Q: The target is a bacterial hemerythrin-like domain-containing protein.

Target sequence: MIIERLSQEHLNIEKLLAILERELEVFDRGDRADYEVIHAVISYFEVYPEVYHHPQEDLVFAKLRARDPAAAAKVGDLAREHQKGAQLLRRVAQAVDSVLAKRGILREDVDLIIRDFIAHERRHMRMEDRDFFPVAVKVLEPHDWTEIASAATSHNDPLFSDVAEERFDTLRAHILRLEQEADAERK

Starting binder sequence: MSKRERNRERRYKVRLVLREFYKYYEKFVKQYDALFKAGGSEEELAKLQKKNDKQMNKYIKEIEKLMS

A: Every structure and binding outcome here is a computed prediction, not a measurement.

Q: The first trial is Lys65→Arg, in the binder's second helix. What happens?

A: The mutation is predicted to be tolerated. Neither side chain holds a steady contact with the target. Elsewhere, binder Arg19 gains a hydrogen bond to target His39 and a salt bridge to Asp97, while binder Asn57 loses its hydrogen bond to target Arg167. With no net benefit, the starting design remains the template, the best design so far and the base for the next trial.

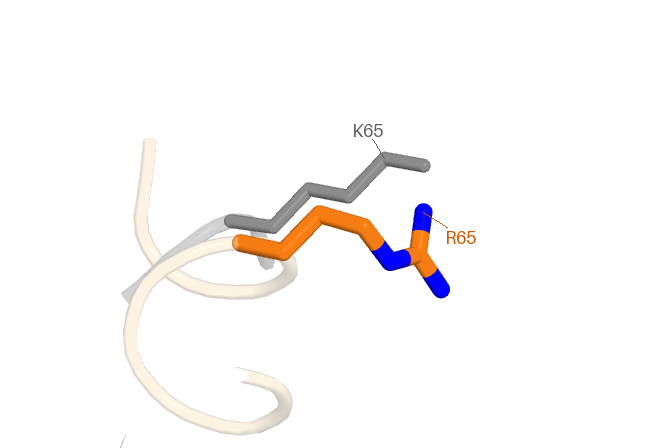
Lys65→Arg, with the old side chain gray and the new one orange; target residues, blue in these close-ups, are too distant to appear here. The close-ups each come from a single predicted structure, whose polar contacts are dashed; some don't hold up in repeat predictions, and the text doesn't count them.

Q: What about Tyr32→Phe, in the first helix?

A: Affinity is expected to stay about the same. Either ring rests against target Pro158, so the hydroxyl seems dispensable in this template. Tyr32 is kept.

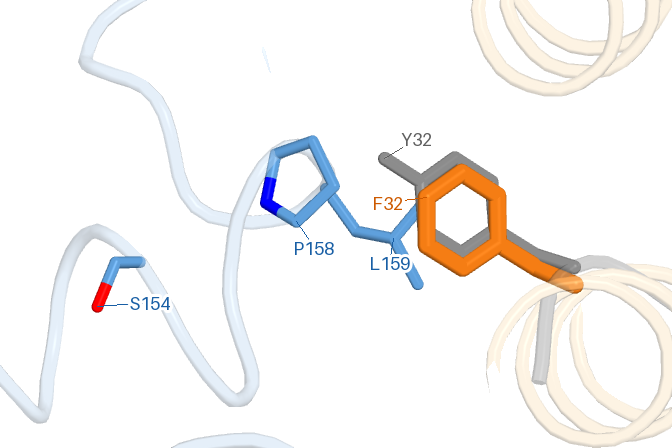
Tyr32→Phe beside target Ser154, Pro158 and Leu159.

Q: How does Asn7→Ile fare, near the start of that helix?

A: It is predicted to be damaging. Binder Asn7 hydrogen-bonds to target Glu185, which an isoleucine side chain cannot do. That loss may be the cause, but the variant cannot be placed reliably on the target, so its contacts are unknown. Asn7 stays.

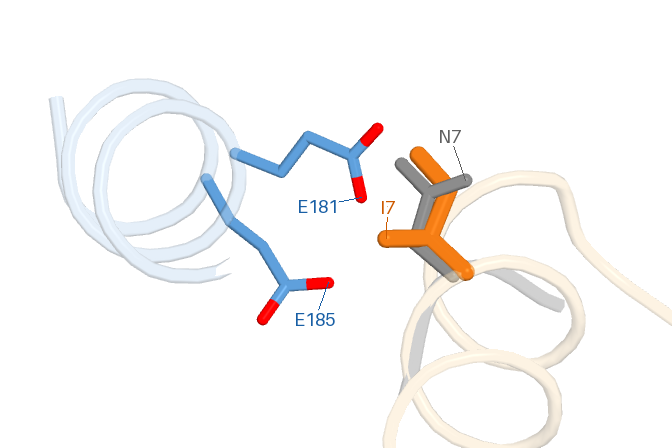
Asn7→Ile with target Glu181 and Glu185.

Q: And Phe36→Ala, toward the other end of the first helix?

A: This one is predicted to be tolerated. Binder Phe36 lies against target His155, whereas the small alanine finds no lasting partner, which suggests that the contact contributes little. The template is unchanged.

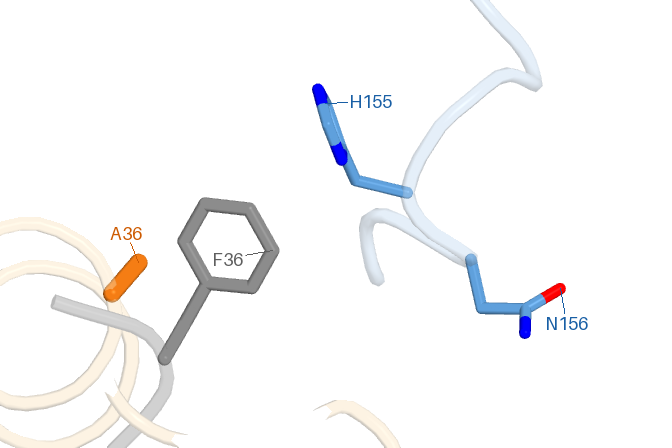
Phe36→Ala near target His155 and Asn156.

Q: What does Val14→Phe do?

A: It is expected to leave affinity much as it is. Val14, in the binder's first helix, touches target Leu178, and phenylalanine also reaches Ala40, His174 and Ile175. There appears to be room for a ring, but the extra contacts bring no clear advantage, and the template keeps valine.

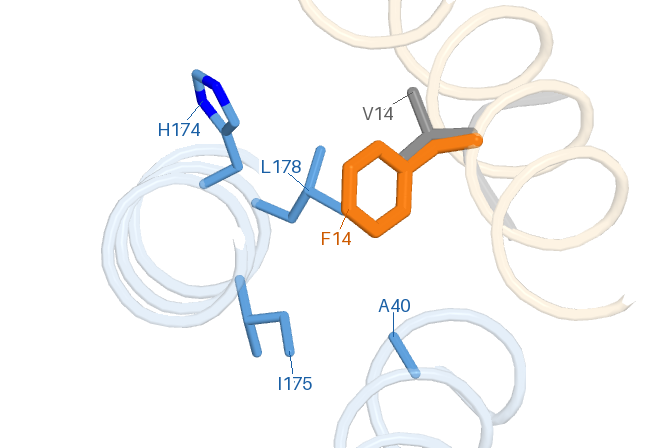
Val14→Phe among target Ala40, His174, Ile175 and Leu178.

Q: What comes of the charge reversal Arg19→Glu?

A: It is predicted to be strongly advantageous. Both residues sit against target His39 from the binder's first helix, and the only other difference is that binder Arg15 loses touch with target Leu100, so the contacts do not explain the gain. Possibly a carboxylate suits the histidine better, or eases repulsion along this arginine-rich stretch of the binder. Glu19 joins the template.

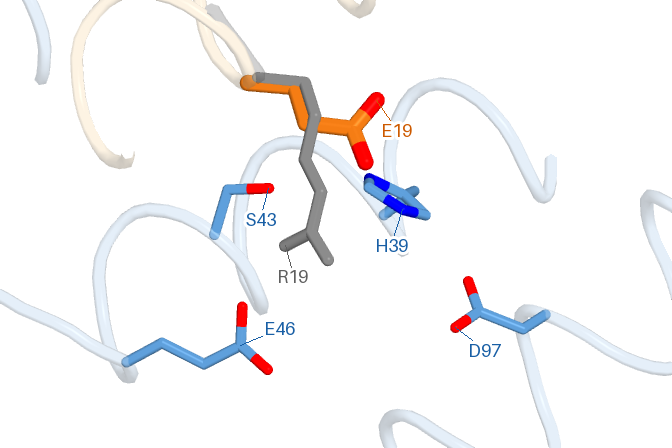
Arg19→Glu with target His39, Ser43, Glu46 and Asp97.

Q: On that template, what is the effect of Arg11→Pro?

A: It is expected to reduce affinity sharply. From the first helix, binder Arg11 forms salt bridges with target Asp34, Glu181 and Glu185 and lies against Leu178 and Ala182. Proline has neither the charge nor the reach, and it tends to disrupt helices. No dependable binding arrangement emerges for the variant, and Arg11 is retained.

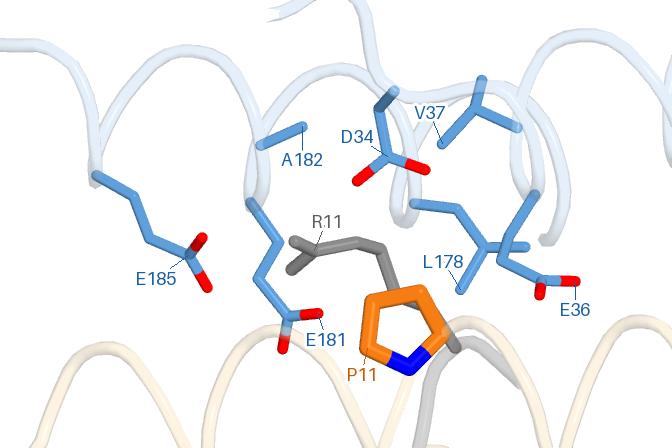
Arg11→Pro, overlaid on the template's pose, with target Asp34, Leu178, Glu181, Ala182 and Glu185.

Q: How about Leu18→Phe, midway along the first helix?

A: The mutation is predicted to be damaging. Binder Leu18 meets target Ala40 and Leu171; phenylalanine keeps both and adds Ile175. The contacts alone do not account for the decline, though a rigid ring may fit less comfortably between these target helices. Leucine stays.

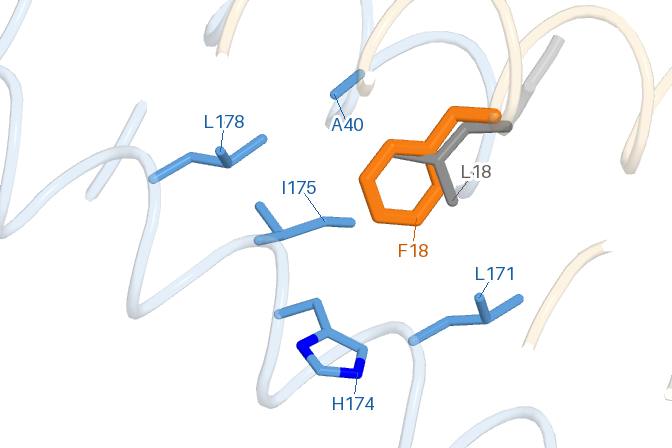
Leu18→Phe among target Ala40, Leu171, His174, Ile175 and Leu178.

Q: Tyr32→Phe comes up again, now with Glu19 present. What is the outcome?

A: This time it is expected to reduce affinity. Both rings still touch target Pro158, so the contacts offer no explanation. A mutation that looks neutral in one template need not be neutral in another. Tyr32 remains.

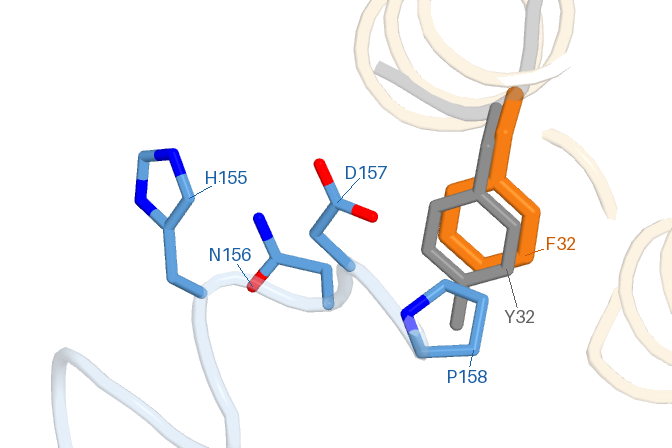
Tyr32→Phe beside target His155, Asn156, Asp157 and Pro158.

Q: What happens with Arg11→Leu?

A: It is predicted to be severely damaging. Leucine cannot replace the arginine's salt bridges to target Asp34, Glu181 and Glu185, and the variant's position on the target is uncertain. Because leucine is comfortable in helices, the lost charge and reach seem a better common explanation for this and the proline result than backbone disruption alone. The template keeps Arg11.

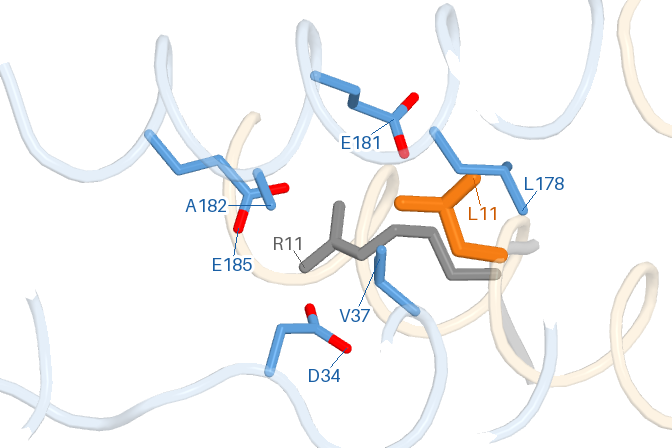
Arg11→Leu, superimposed on the template's pose, with target Asp34, Val37, Leu178, Glu181 and Glu185.

Q: And Leu18→Tyr?

A: Tyrosine is expected to reduce affinity greatly. It retains leucine's contacts with target Ala40 and Leu171, adds Ile175, and hydrogen-bonds to the backbone of Leu171. That bond probably cannot repay the cost of putting a bulky ring and a polar hydroxyl into a largely hydrophobic space. The mutation is dropped.

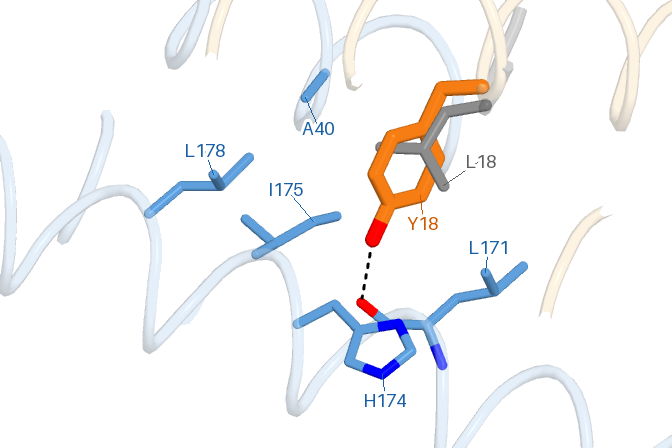
Leu18→Tyr with target Ala40, Leu171, His174, Ile175 and Leu178.

Q: Where does Glu19→Gln leave the design?

A: It is predicted to be damaging. Glutamine stays against target His39 and even adds a hydrogen bond to it, while binder Leu18 loses contact with target Leu171, and binder Tyr25 with target Leu159. Glutamine is nearly the same shape as glutamate, so the comparison suggests that the negative charge itself is useful. Glu19 is kept.

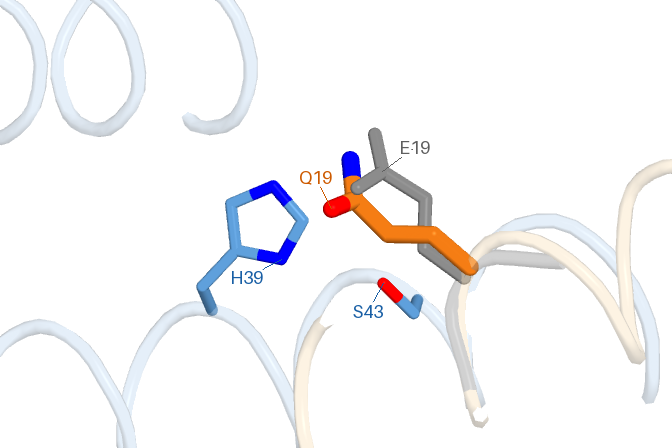
Glu19→Gln next to target His39 and Ser43.

Q: In the second helix, what does Asp53→Gln do?

A: The change is predicted to be highly damaging. Binder Asp53 makes a salt bridge with target Arg167; glutamine still touches that arginine but has no charge to pair with it. Binder Leu18 also parts from target Leu171. The missing salt bridge is the likeliest cause, and Asp53 stays.

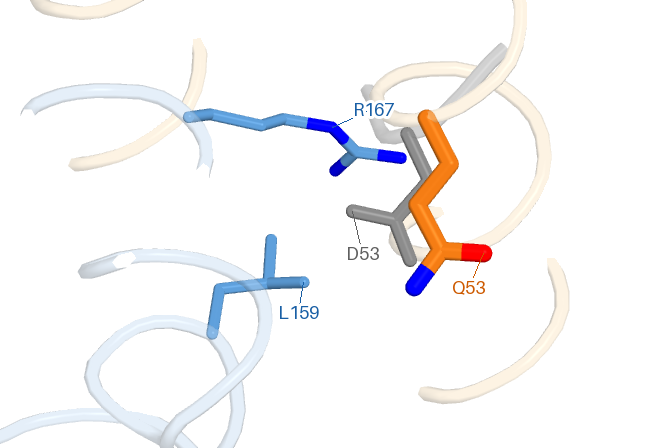
Asp53→Gln with target Leu159 and Arg167.

Q: How does Glu26→Leu turn out, back in the first helix?

A: It is expected to enhance affinity. Binder Glu26 has no consistent partner on the target, whereas leucine settles against target Val47, although binder Tyr25 loses its contact with target Leu159. A nonpolar side chain plausibly suits this hydrophobic surface better than a carboxylate does. The template now carries Leu26 alongside Glu19.

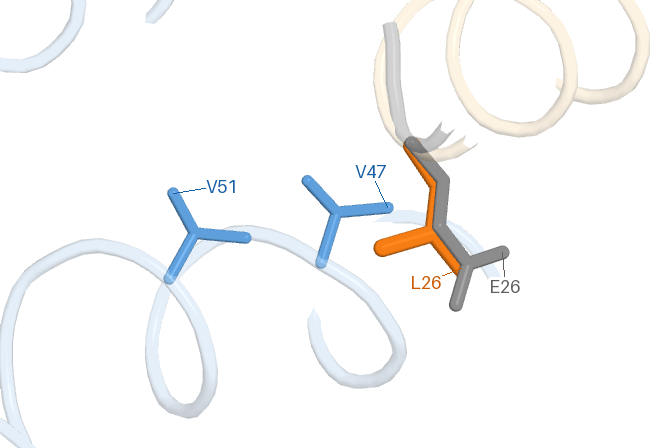
Glu26→Leu near target Val47 and Val51.

Q: What about Tyr22→Phe, one helical turn away?

A: This mutation is predicted to be advantageous. Phenylalanine contacts the same target residues as tyrosine, namely Ser43, Tyr44, Val47, Phe168 and Leu171, and binder Tyr25 regains target Leu159. The pocket is mostly nonpolar, so removing the hydroxyl may avoid burying a polar group that lacks a hydrogen-bond partner. Phe22 is carried forward.

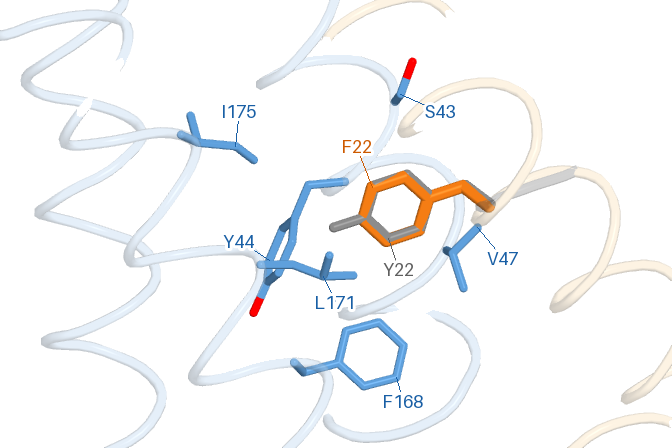
Tyr22→Phe among target Ser43, Tyr44, Val47, Phe168, Leu171 and Ile175.

Q: With Phe22 in place, what is the result of Leu18→Trp?

A: It is expected to reduce affinity substantially. In this template, binder Leu18 only grazes target Ala40, Leu171, Ile175 and Leu178. Tryptophan presses against all of them and His174 too. Its neighbours' contacts shift: among other changes, binder Glu19 gains a hydrogen bond to target His39, but binder Val14 loses target Leu178 and binder Arg15 loses target Ala40. As with the other rings here, excess bulk may keep the helix from seating well. Leu18 remains.

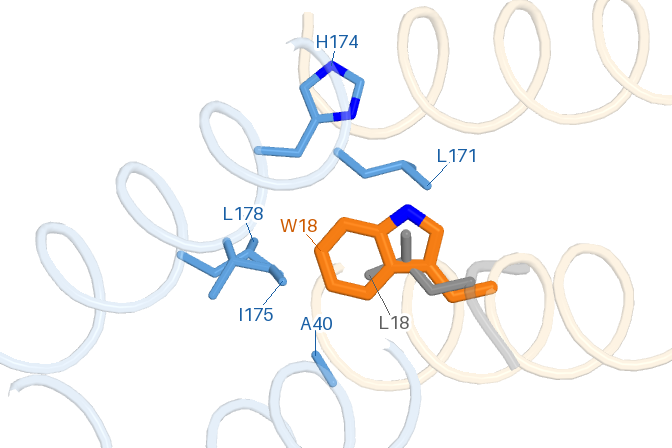
Leu18→Trp surrounded by target Ala40, Leu171, His174, Ile175 and Leu178.

Q: What follows from Tyr12→Arg?

A: It is predicted to be tolerated. Either side chain leans on target Glu36 from the binder's first helix, and the arginine forms no salt bridge despite the opposite charges. The template keeps Tyr12.

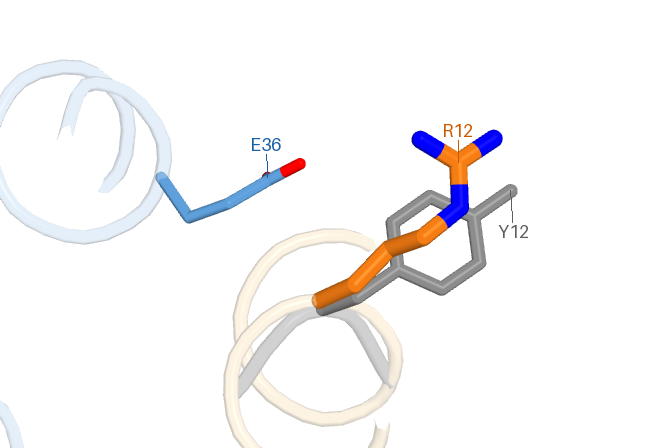
Tyr12→Arg beside target Glu36.

Q: And how does Arg11→Lys fare?

A: Lysine is predicted to be very damaging. It preserves the salt bridges to target Asp34 and Glu185, but gives up the one to Glu181 along with the packing against Leu178 and Ala182. Binder Arg4 and Asn7 also lose contact with target Glu185 and Glu181, respectively, and binder Arg10 comes close to the like-charged target Arg177. Positive charge alone seems insufficient; arginine's broad guanidinium group probably spans this acidic cluster as lysine's amine cannot. Arg11 stays.

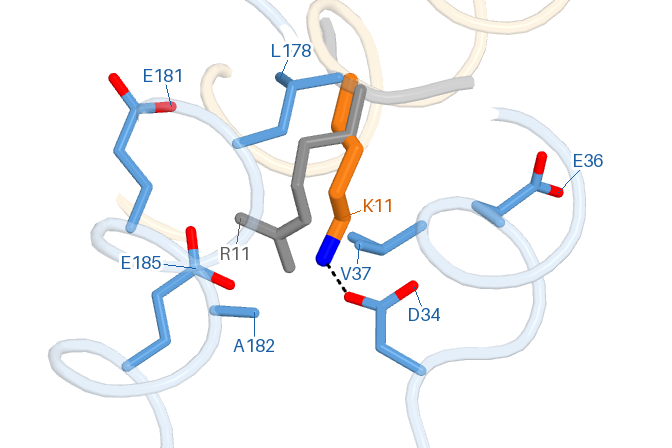
Arg11→Lys with target Asp34, Leu178, Glu181, Ala182 and Glu185.

Q: Which design is best overall?

A: The one carrying Arg19→Glu/Tyr22→Phe/Glu26→Leu. Together these mutations are expected to enhance affinity greatly over the starting design, and the interface is predicted with confidence.

Final binder sequence: MSKRERNRERRYKVRLVLEEFFKYYLKFVKQYDALFKAGGSEEELAKLQKKNDKQMNKYIKEIEKLMS

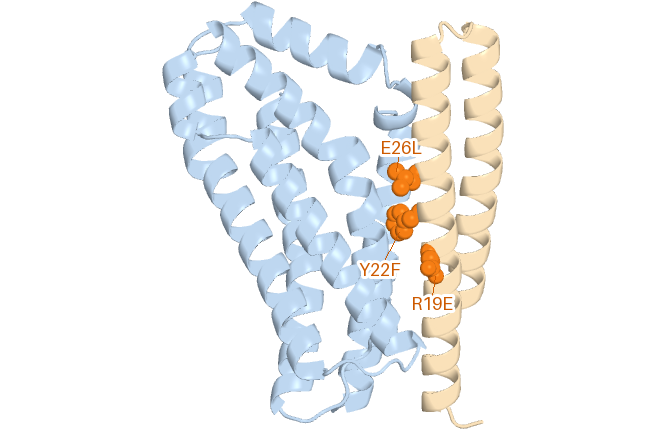
The whole final complex, with the target pale blue, the binder pale orange and the side chains of Arg19→Glu/Tyr22→Phe/Glu26→Leu as orange spheres.

Q: So what does this target want from a binder?

A: The predictions favor specific charge pairs around a hydrophobic centre. On the binder, that means arginine at position 11 for target Asp34, Glu181 and Glu185, and aspartate at 53 for target Arg167. At 19, beside target His39, glutamate is preferred to arginine or glutamine. Binder Arg10 and Arg15 add modelled salt bridges to target Glu181 and Glu36, respectively, though no trial tests them.

In the centre, the predictions favor phenylalanine at binder position 22, in the pocket formed by target Tyr44, Val47, Phe168 and Leu171, and the moderate size of leucine at 18. Leucine is also preferred to glutamate at 26, although its contact with target Val47 does not persist in the final model. Binder positions 12, 14, 36 and 65 accept the substitutions tried without benefit.

The predictions argue against replacing binder Arg11, even with lysine, against neutralizing Asp53 or Glu19, and against isoleucine at 7 or aromatic rings at 18. Tyrosine is the safer choice at 32. Throughout, a side chain's fit in charge, size and polarity appears to matter more than how many target residues it touches.